A binder for this site on an ASCH domain-containing protein from Enterobacterales has to cover nonpolar side chains spread across strands and a C-terminal helix, while accommodating the arginines and lysines around them. It therefore needs to shield one kind of surface from water and leave the other solvated or paired.

Target sequence: MQQLTLVPRLMPAVRSGEKTSTIRWQEGDITMGPLRLVNQHDETDAVIVWVTQVDTLRLSEVAATLGKQEEWPDEVLLEGMREHYPEIRLSSEVQLITHLTPAETLQKLTKQ

The starting design is a 67-residue minibinder with three helices: NNADFEMDADILKEIMEELAEYLEENGDASSEEILAEFERMLRERGVHLSDEDAAWLLELIIQVLAQ

Here is the predicted structure of the unmutated complex.
């Protein structure tokens, strides 16, 4: 199963379904289907979600794509991304990975 | 791919209820004991998954039950 690490403070938001996307740079190809998001400081703390869409776009375009322009001005987005990717720029091409919540992921696996 | 299996919704609901009851009654069960019990519940209903698929499905069910 494909896997990505996640900062510990964001694990609750993914579990609750408040967070349904993640931005990655140069971490290899993520594909449609199940994804395990793992606490970067605790490999036993993980959540299963389902990837429904992977977009390649400039980092500068992500906030508008998510409708978060007021919450994520360029400075805030770049500062957050540079915590993990020190050389990232607003012109860098990133993957915007969109996924179901854990509950929606389970429902997808059922015949209805 | 793991994505190709589907389960009857009524079967899944029964397993989730039984698993929730097991976890409530067996708060000290190990991860290995929980997986073995989950695999037994699957076999009883004629559901056959690989060990890998059973393990990550169990993980998904537990995280949903914990909400």
């Amino acid at each position: 199963m494909q896997q990505l690490t996640l900062v510990p403070r964001l694990m609750p938001a993914v579990r609750s379904g408040e967070k349904t996307s993640t931005i990655r740079w140069q971490e290899g190809d993520i594909t449609m289907g199940p994804l395990r998001l793992v606490n970067q400081h605790d490999e036993t703390d993980a959540v299963i979600v389902w990837v429904t869409q992977v977009d390649t776009l400039r980092l500068s375009e992500v906030a508008a794509t998510l409708g978060k322009q007021e919450e994520w001005p360029d400075e805030v987005l770049l500062e957050g991304m540079r915590e993990h990717y020190p050389e990232i720029r607003l012109s860098s091409e990133v993957q915007l990975i969109t996924h179901l919540t854990p509950a929606e992921t389970l429902q997808k696996l059922t015949k209805q | 791919n793991n994505a190709d299996f589907e389960m009857d919704a009524d079967i899944l609901k029964e397993i989730m209820e039984e698993l929730a009851e097991y976890l409530e009654e067996n708060g000290d069960a190990s991860s290995e004991e929980i997986l073995a019990e989950f695999e037994r519940m699957l076999r009883e209903r004629g559901v056959h998954l690989s060990d890998e698929d059973a393990a990550w499905l169990l993980e998904l069910i537990i995280q949903v039950l914990a909400q």

Binder helix 3 sets W56 and L60 against target I48 and the target helix carrying L106 and L109, and binder E59 forms a salt bridge with target R36. The binder's N-terminal loop runs beside the target's tail, joined to it by backbone hydrogen bonds. All structures and binding outcomes here are computational estimates, and none has been measured. Each variant mutates the parent, meaning the best binder design so far.

## Variant 1

E6->Y, L57->T and L60->K together are expected to reduce affinity sharply. No reliable complex is predicted, so the new contacts are unknown. In the parent, L60 sits among target I48, P102, T105 and L106, whereas binder E6 and L57 only graze the target. Burying a lysine charge in that largely nonpolar patch is the likeliest cause, though it is not tested alone.

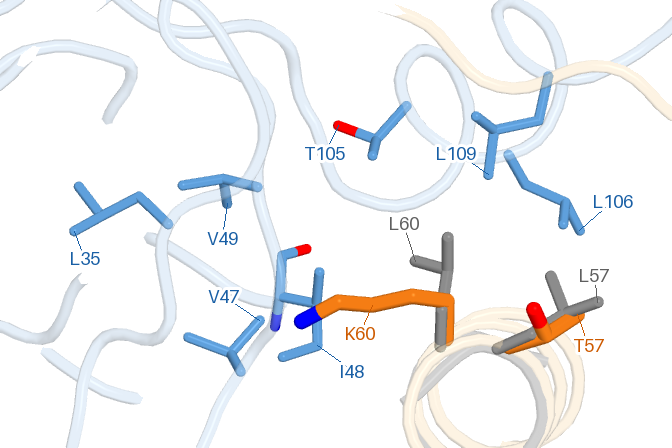
L60->K and L57->T laid onto the parent's pose near target I48, L106 and L109, with old side chains gray, new ones orange and target residues blue. Only one of the repeated predictions is pictured each time, with dashes for its possible hydrogen bonds; some don't hold up in repeat predictions, and the text doesn't count them.

## Variant 2

A9->L, in helix 1, is expected to give a much weaker binder. The alanine lies just within reach of target T110 and K111, while leucine rests against target T110 and Q112 and makes a backbone hydrogen bond with K111. These added contacts do not explain the loss, and they show that touching more of the target need not help.

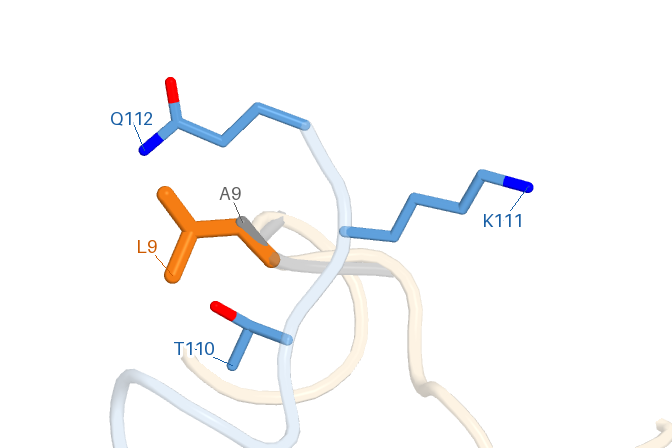
A9->L beside target T110, K111 and Q112.

## Variant 3

M7->I, D8->E and E32->A are expected to enhance affinity, and all three pass into the new parent. Binder I7 keeps the backbone hydrogen bonds to target L109 and K111, the longer E8 just reaches target T110 and K111, and binder E6 now leans on target L109. Position 32, in helix 2, makes no lasting contact. A beta-branched isoleucine may favor an extended loop, but credit cannot be assigned to one mutation.

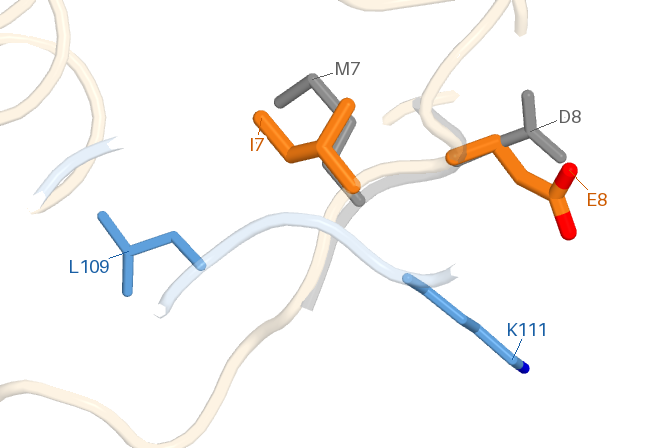
M7->I and D8->E alongside target L109 and K111.

## Variant 4

With F5->I, A9->E and Q67->H, a large drop in affinity is expected. Binder I5 still meets target L109, but position 9 loses its backbone hydrogen bond to target K111, and position 67 trades a bond to the target R15 backbone for contact with target S16. Binder E6, L12 and L60 each lose some packing, although Q63 gains some. The damage seems spread across the interface, with no single mutation clearly responsible.

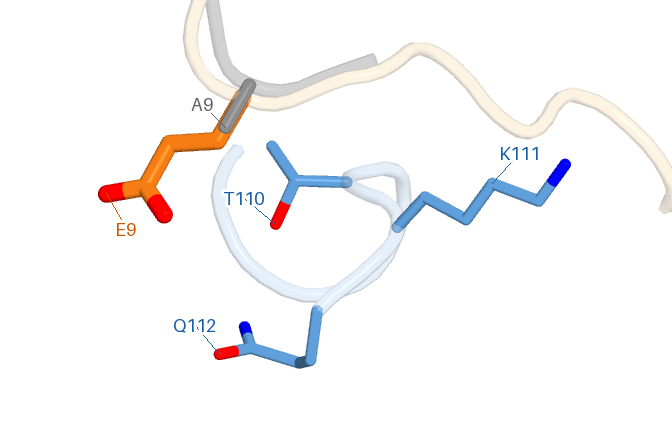
A9->E next to target T110, K111 and Q112.

## Variant 5

I7->L is expected to reduce affinity. Leucine preserves the backbone bonds to target L109 and K111, yet binder E6 comes off target L109 and binder A9 loses its bond to target K111. Since the two side chains are isomers, the result suggests that shape at position 7 helps align the neighboring residues. The parent keeps isoleucine.

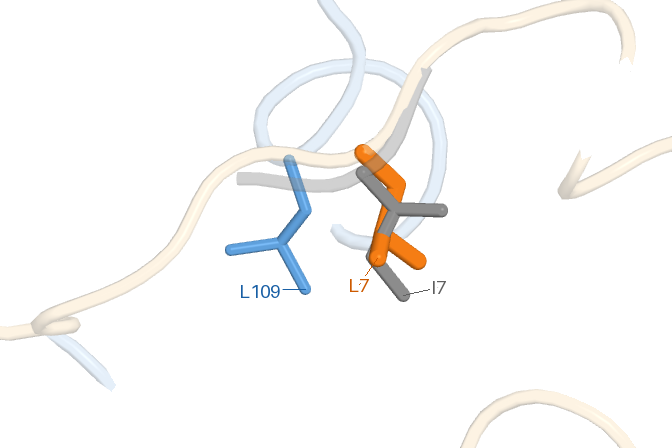
I7->L near target L109.

## Variant 6

N2->M, V64->F and Q67->Y are expected to leave affinity about the same, and are not kept. Binder M2 reaches target W50, and F64 adds target A103 to the P102 and L106 contacts that valine makes. However, Y67 gives up the bond to the target R15 backbone, and binder M16 and I61 leave target L106. Gains and losses may simply cancel.

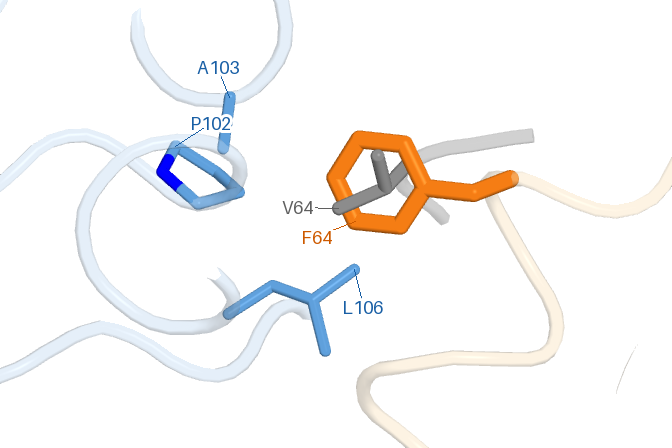
V64->F against target P102, A103 and L106.

## Variant 7

Q63->D, in helix 3, is expected to make a stronger binder, which becomes the parent. Glutamine hydrogen-bonds to the backbone of target A46 and I48, whereas aspartate forms a salt bridge with target R15. Binder Q67 now lies against that arginine instead of bonding to its backbone. This lone mutation suggests that pairing the arginine's charge is worth more than the neutral hydrogen bonds surrendered.

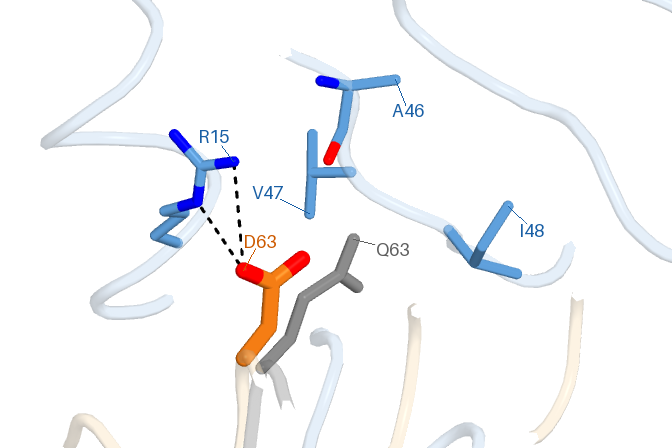
Q63->D among target R15, A46, V47 and I48.

## Variant 8

No appreciable change in affinity is expected from E6->T, R43->K and D51->E, so the parent stands. Threonine touches target L109 as glutamate does, suggesting that this contact needs no charge. The other two mutations conserve charge at helix positions that do not engage the target.

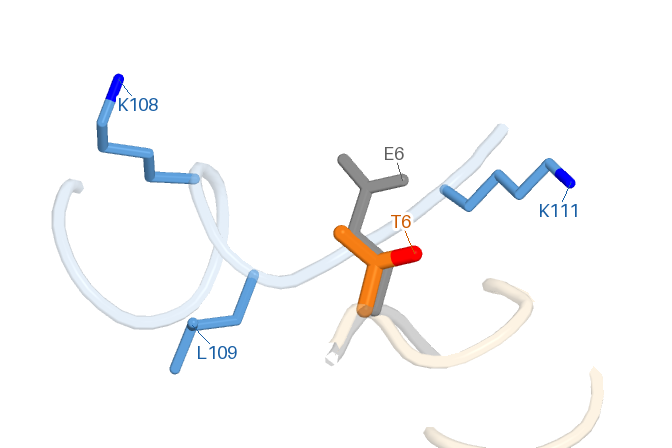
E6->T near target K108, L109 and K111.

## Variant 9

L12->M, E39->L and L49->I are expected to enhance affinity and are carried forward together. In helix 1, M12 keeps leucine's contact with target L106 but not with T110. Binder E59 regains packing against target I48, while binder I61 leaves target L106. Positions 39 and 49 stay off the interface. The contacts offer no clear explanation, and an effect on the binder's own fold is possible.

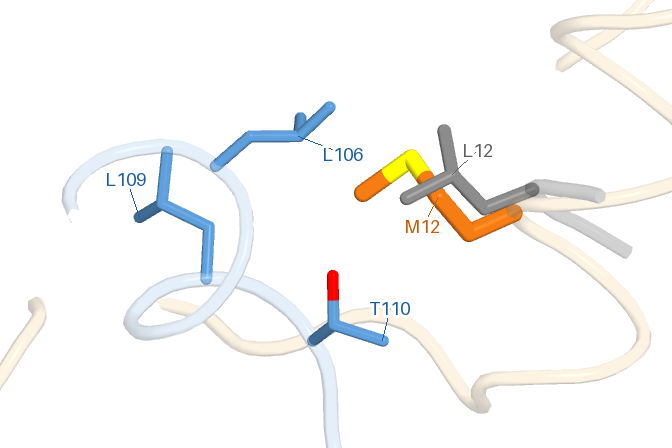
L12->M beside target L106, L109 and T110.

## Variant 10

The combination of N2->D, A3->S and A9->M is expected to bind about as well as the parent, which is retained. Binder D2 and S3 draw back from target W50, while M9 adds contact with target T110 and keeps the backbone bond to K111. Tolerance of methionine here argues that bulk alone does not explain the earlier leucine result. Leucine's branching, or the different parent, may matter.

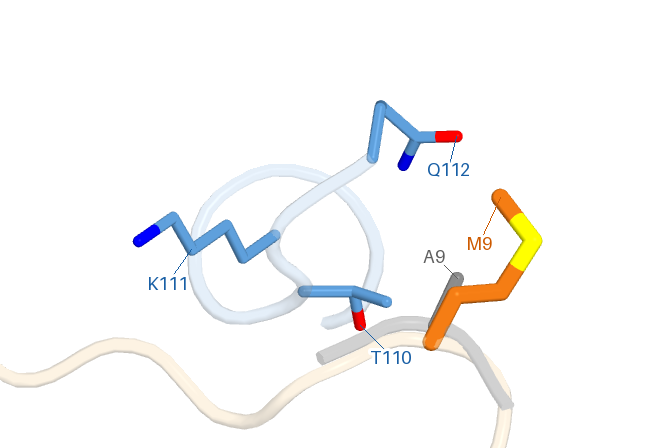
A9->M by target T110, K111 and Q112.

## Variant 11

E6->Y, E52->L and L60->E are expected to produce a far weaker binder. The variant cannot be placed on the target with confidence. Glutamate would put a charge where binder L60 covers target I48 and L106, echoing the lysine of variant 1. Either charge probably pays heavily for losing its water, although both variants also carry E6->Y, which could share the blame.

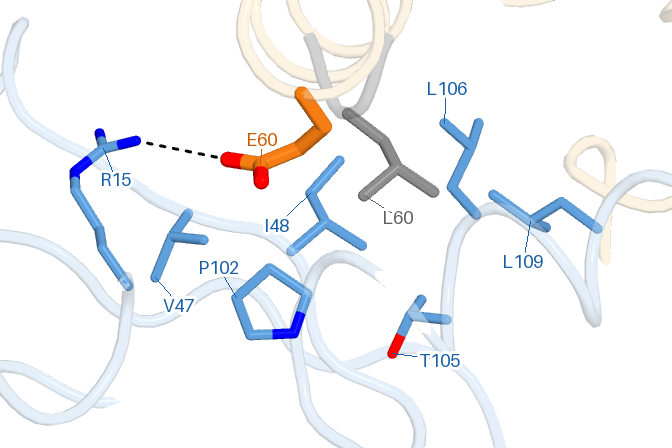
L60->E amid target I48, P102, T105 and L106.

## Variant 12

E52->D is expected to have little effect on affinity and is not adopted. The glutamate, in helix 3, only brushes target M1, and the shorter aspartate makes no persistent contact. So marginal an interaction apparently contributes little.

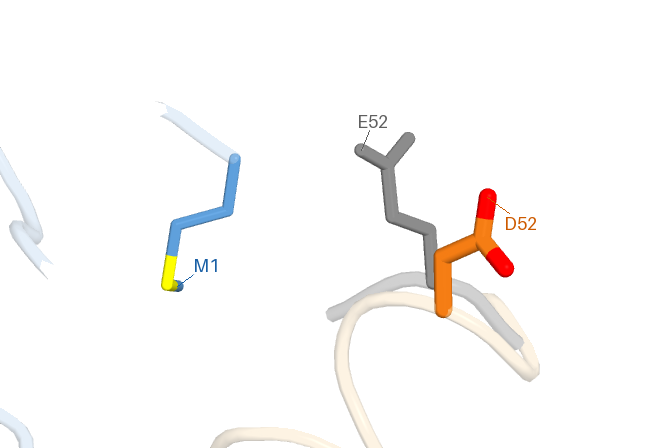
E52->D near target M1.

## Variant 13

A3->F, A9->G and L57->Q are expected to reduce affinity greatly. With no dependable model of the complex, the reasons are conjecture. Phenylalanine may not fit where binder A3 meets target W50, and glycine may loosen helix 1 where it bonds to target K111. Binder L57 hardly touches the target, but a polar replacement could disturb the binder's own packing.

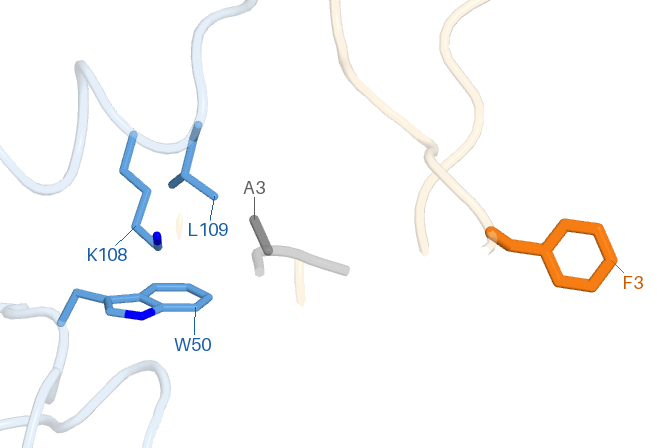
A3->F laid onto the parent's pose near target W50, K108 and L109.

## Variant 14

Affinity is expected to hold steady with E6->T, A9->K and E24->K, and the parent is unchanged. Binder T6 keeps contact with target L109 but not K111. Binder K9 shifts its packing from target Q112 to T110 while preserving the backbone bond to K111, and position 24 remains off the interface. As with methionine, a long, unbranched side chain seems acceptable at position 9.

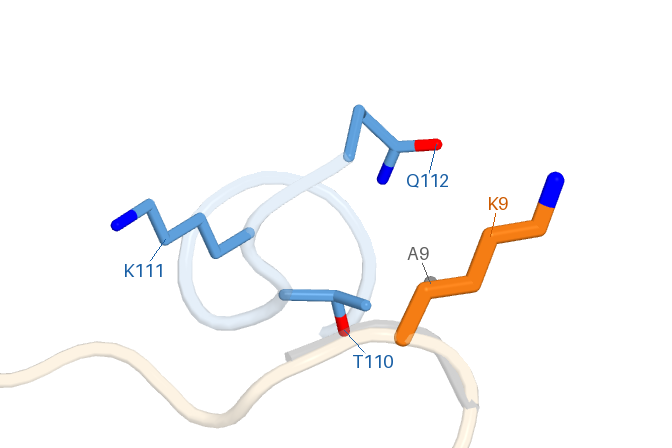
A9->K alongside target T110, K111 and Q112.

## Variant 15

W56->F, in helix 3, is expected to be a much weaker binder. Phenylalanine touches the same target residues as tryptophan: M1, P34, I48 and L109. However, binder L60 loses target I48, and binder D63 no longer packs against target R15. The smaller ring probably fills the space less completely and lets the helix shift, so aromatic character alone appears insufficient.

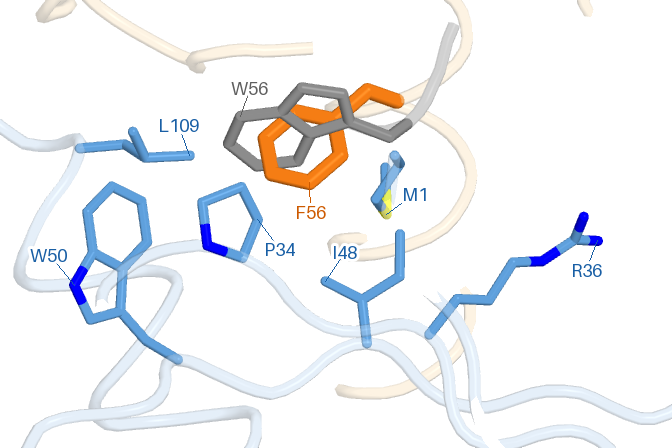
W56->F surrounded by target M1, P34, I48 and L109.

## Variant 16

F5->E, in the N-terminal loop, is expected to reduce affinity. Phenylalanine lies against target L109, whereas glutamate finds no stable partner, and binder E59 also slips off target I48. A carboxylate likely prefers water to the leucine surface, removing one of the loop's hydrophobic holds.

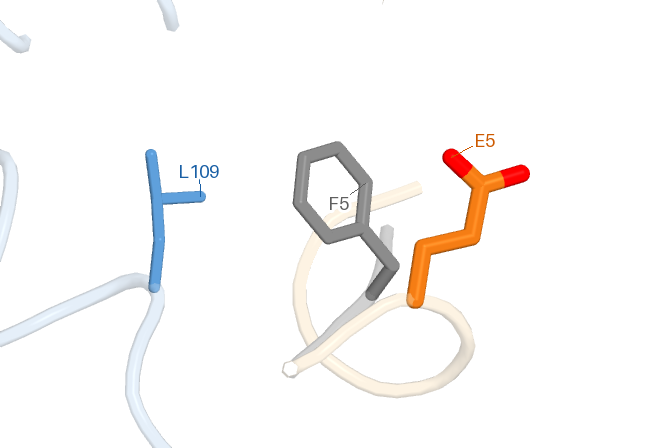
F5->E next to target L109.

## Variant 17

A far weaker binder is expected from I7->V, E8->D and L60->T. Binder V7 maintains the backbone bonds, but the shorter D8 loses the salt bridge that E8 makes with target K111 in this parent. Binder T60 retains only target L106, letting go of I48, P102 and T105. An underfilled hydrophobic patch and a broken charge pair probably both contribute.

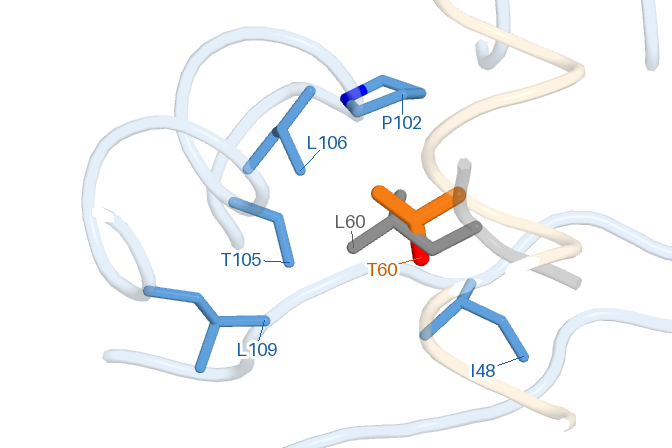
L60->T facing target I48, P102, T105 and L106.

## Variant 18

I7->T, W56->F and E59->D are expected to reduce affinity severely, and no trustworthy pose emerges. W56->F already causes a large predicted loss by itself. Shortening binder E59 might also strain its salt bridge with target R36, but neither that effect nor the effect of T7 can be separated out.

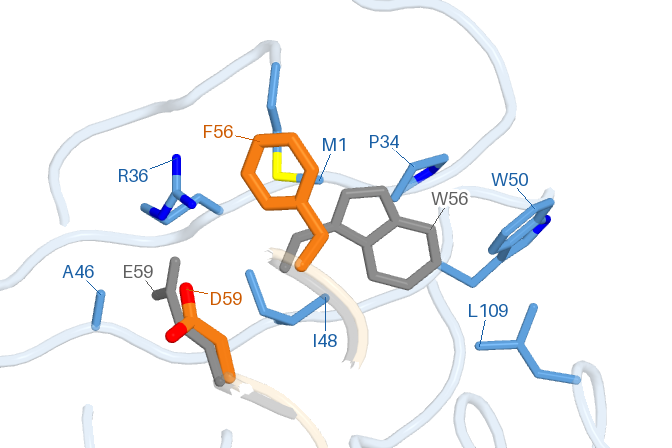
W56->F and E59->D laid onto the parent's pose near target P34, R36, I48 and L109.

## The final design

The best design is variant 9, which is expected to be a much stronger binder than the start and has a confidently predicted interface. It carries M7->I, D8->E, L12->M, E32->A, E39->L, L49->I and Q63->D.

Final sequence: NNADFEIEADIMKEIMEELAEYLEENGDASSAEILAEFLRMLRERGVHISDEDAAWLLELIIDVLAQ

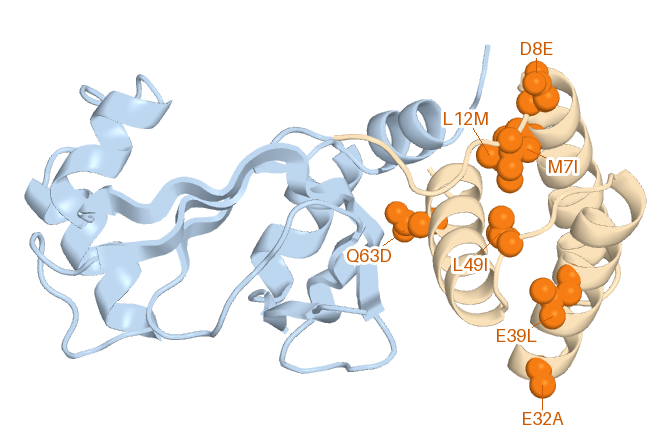
The final complex, with the target pale blue, the binder pale orange and side chains that differ from the start as orange spheres.

## What this target wants

The predictions favor a hydrophobic center on binder helix 3, with tryptophan at 56 against target P34, I48 and L109, and leucine at 60 between target I48 and the C-terminal helix. Nonpolar binder residues M12, M16 and V64 add cover for target L106. Around this center, they favor acidic side chains that reach the target's positive charges: binder D63 to R15, E59 to R36 and E8 to K111, with the first best supported.

Along the target's tail, the models favor a nonpolar residue at binder position 5, isoleucine over leucine at 7, and intact backbone hydrogen bonds from positions 7 and 9. They argue against a smaller ring at 56, glutamate at 5 and leucine at 9. Charged or small polar residues at 60 also look best avoided, although that evidence comes only from combined mutations.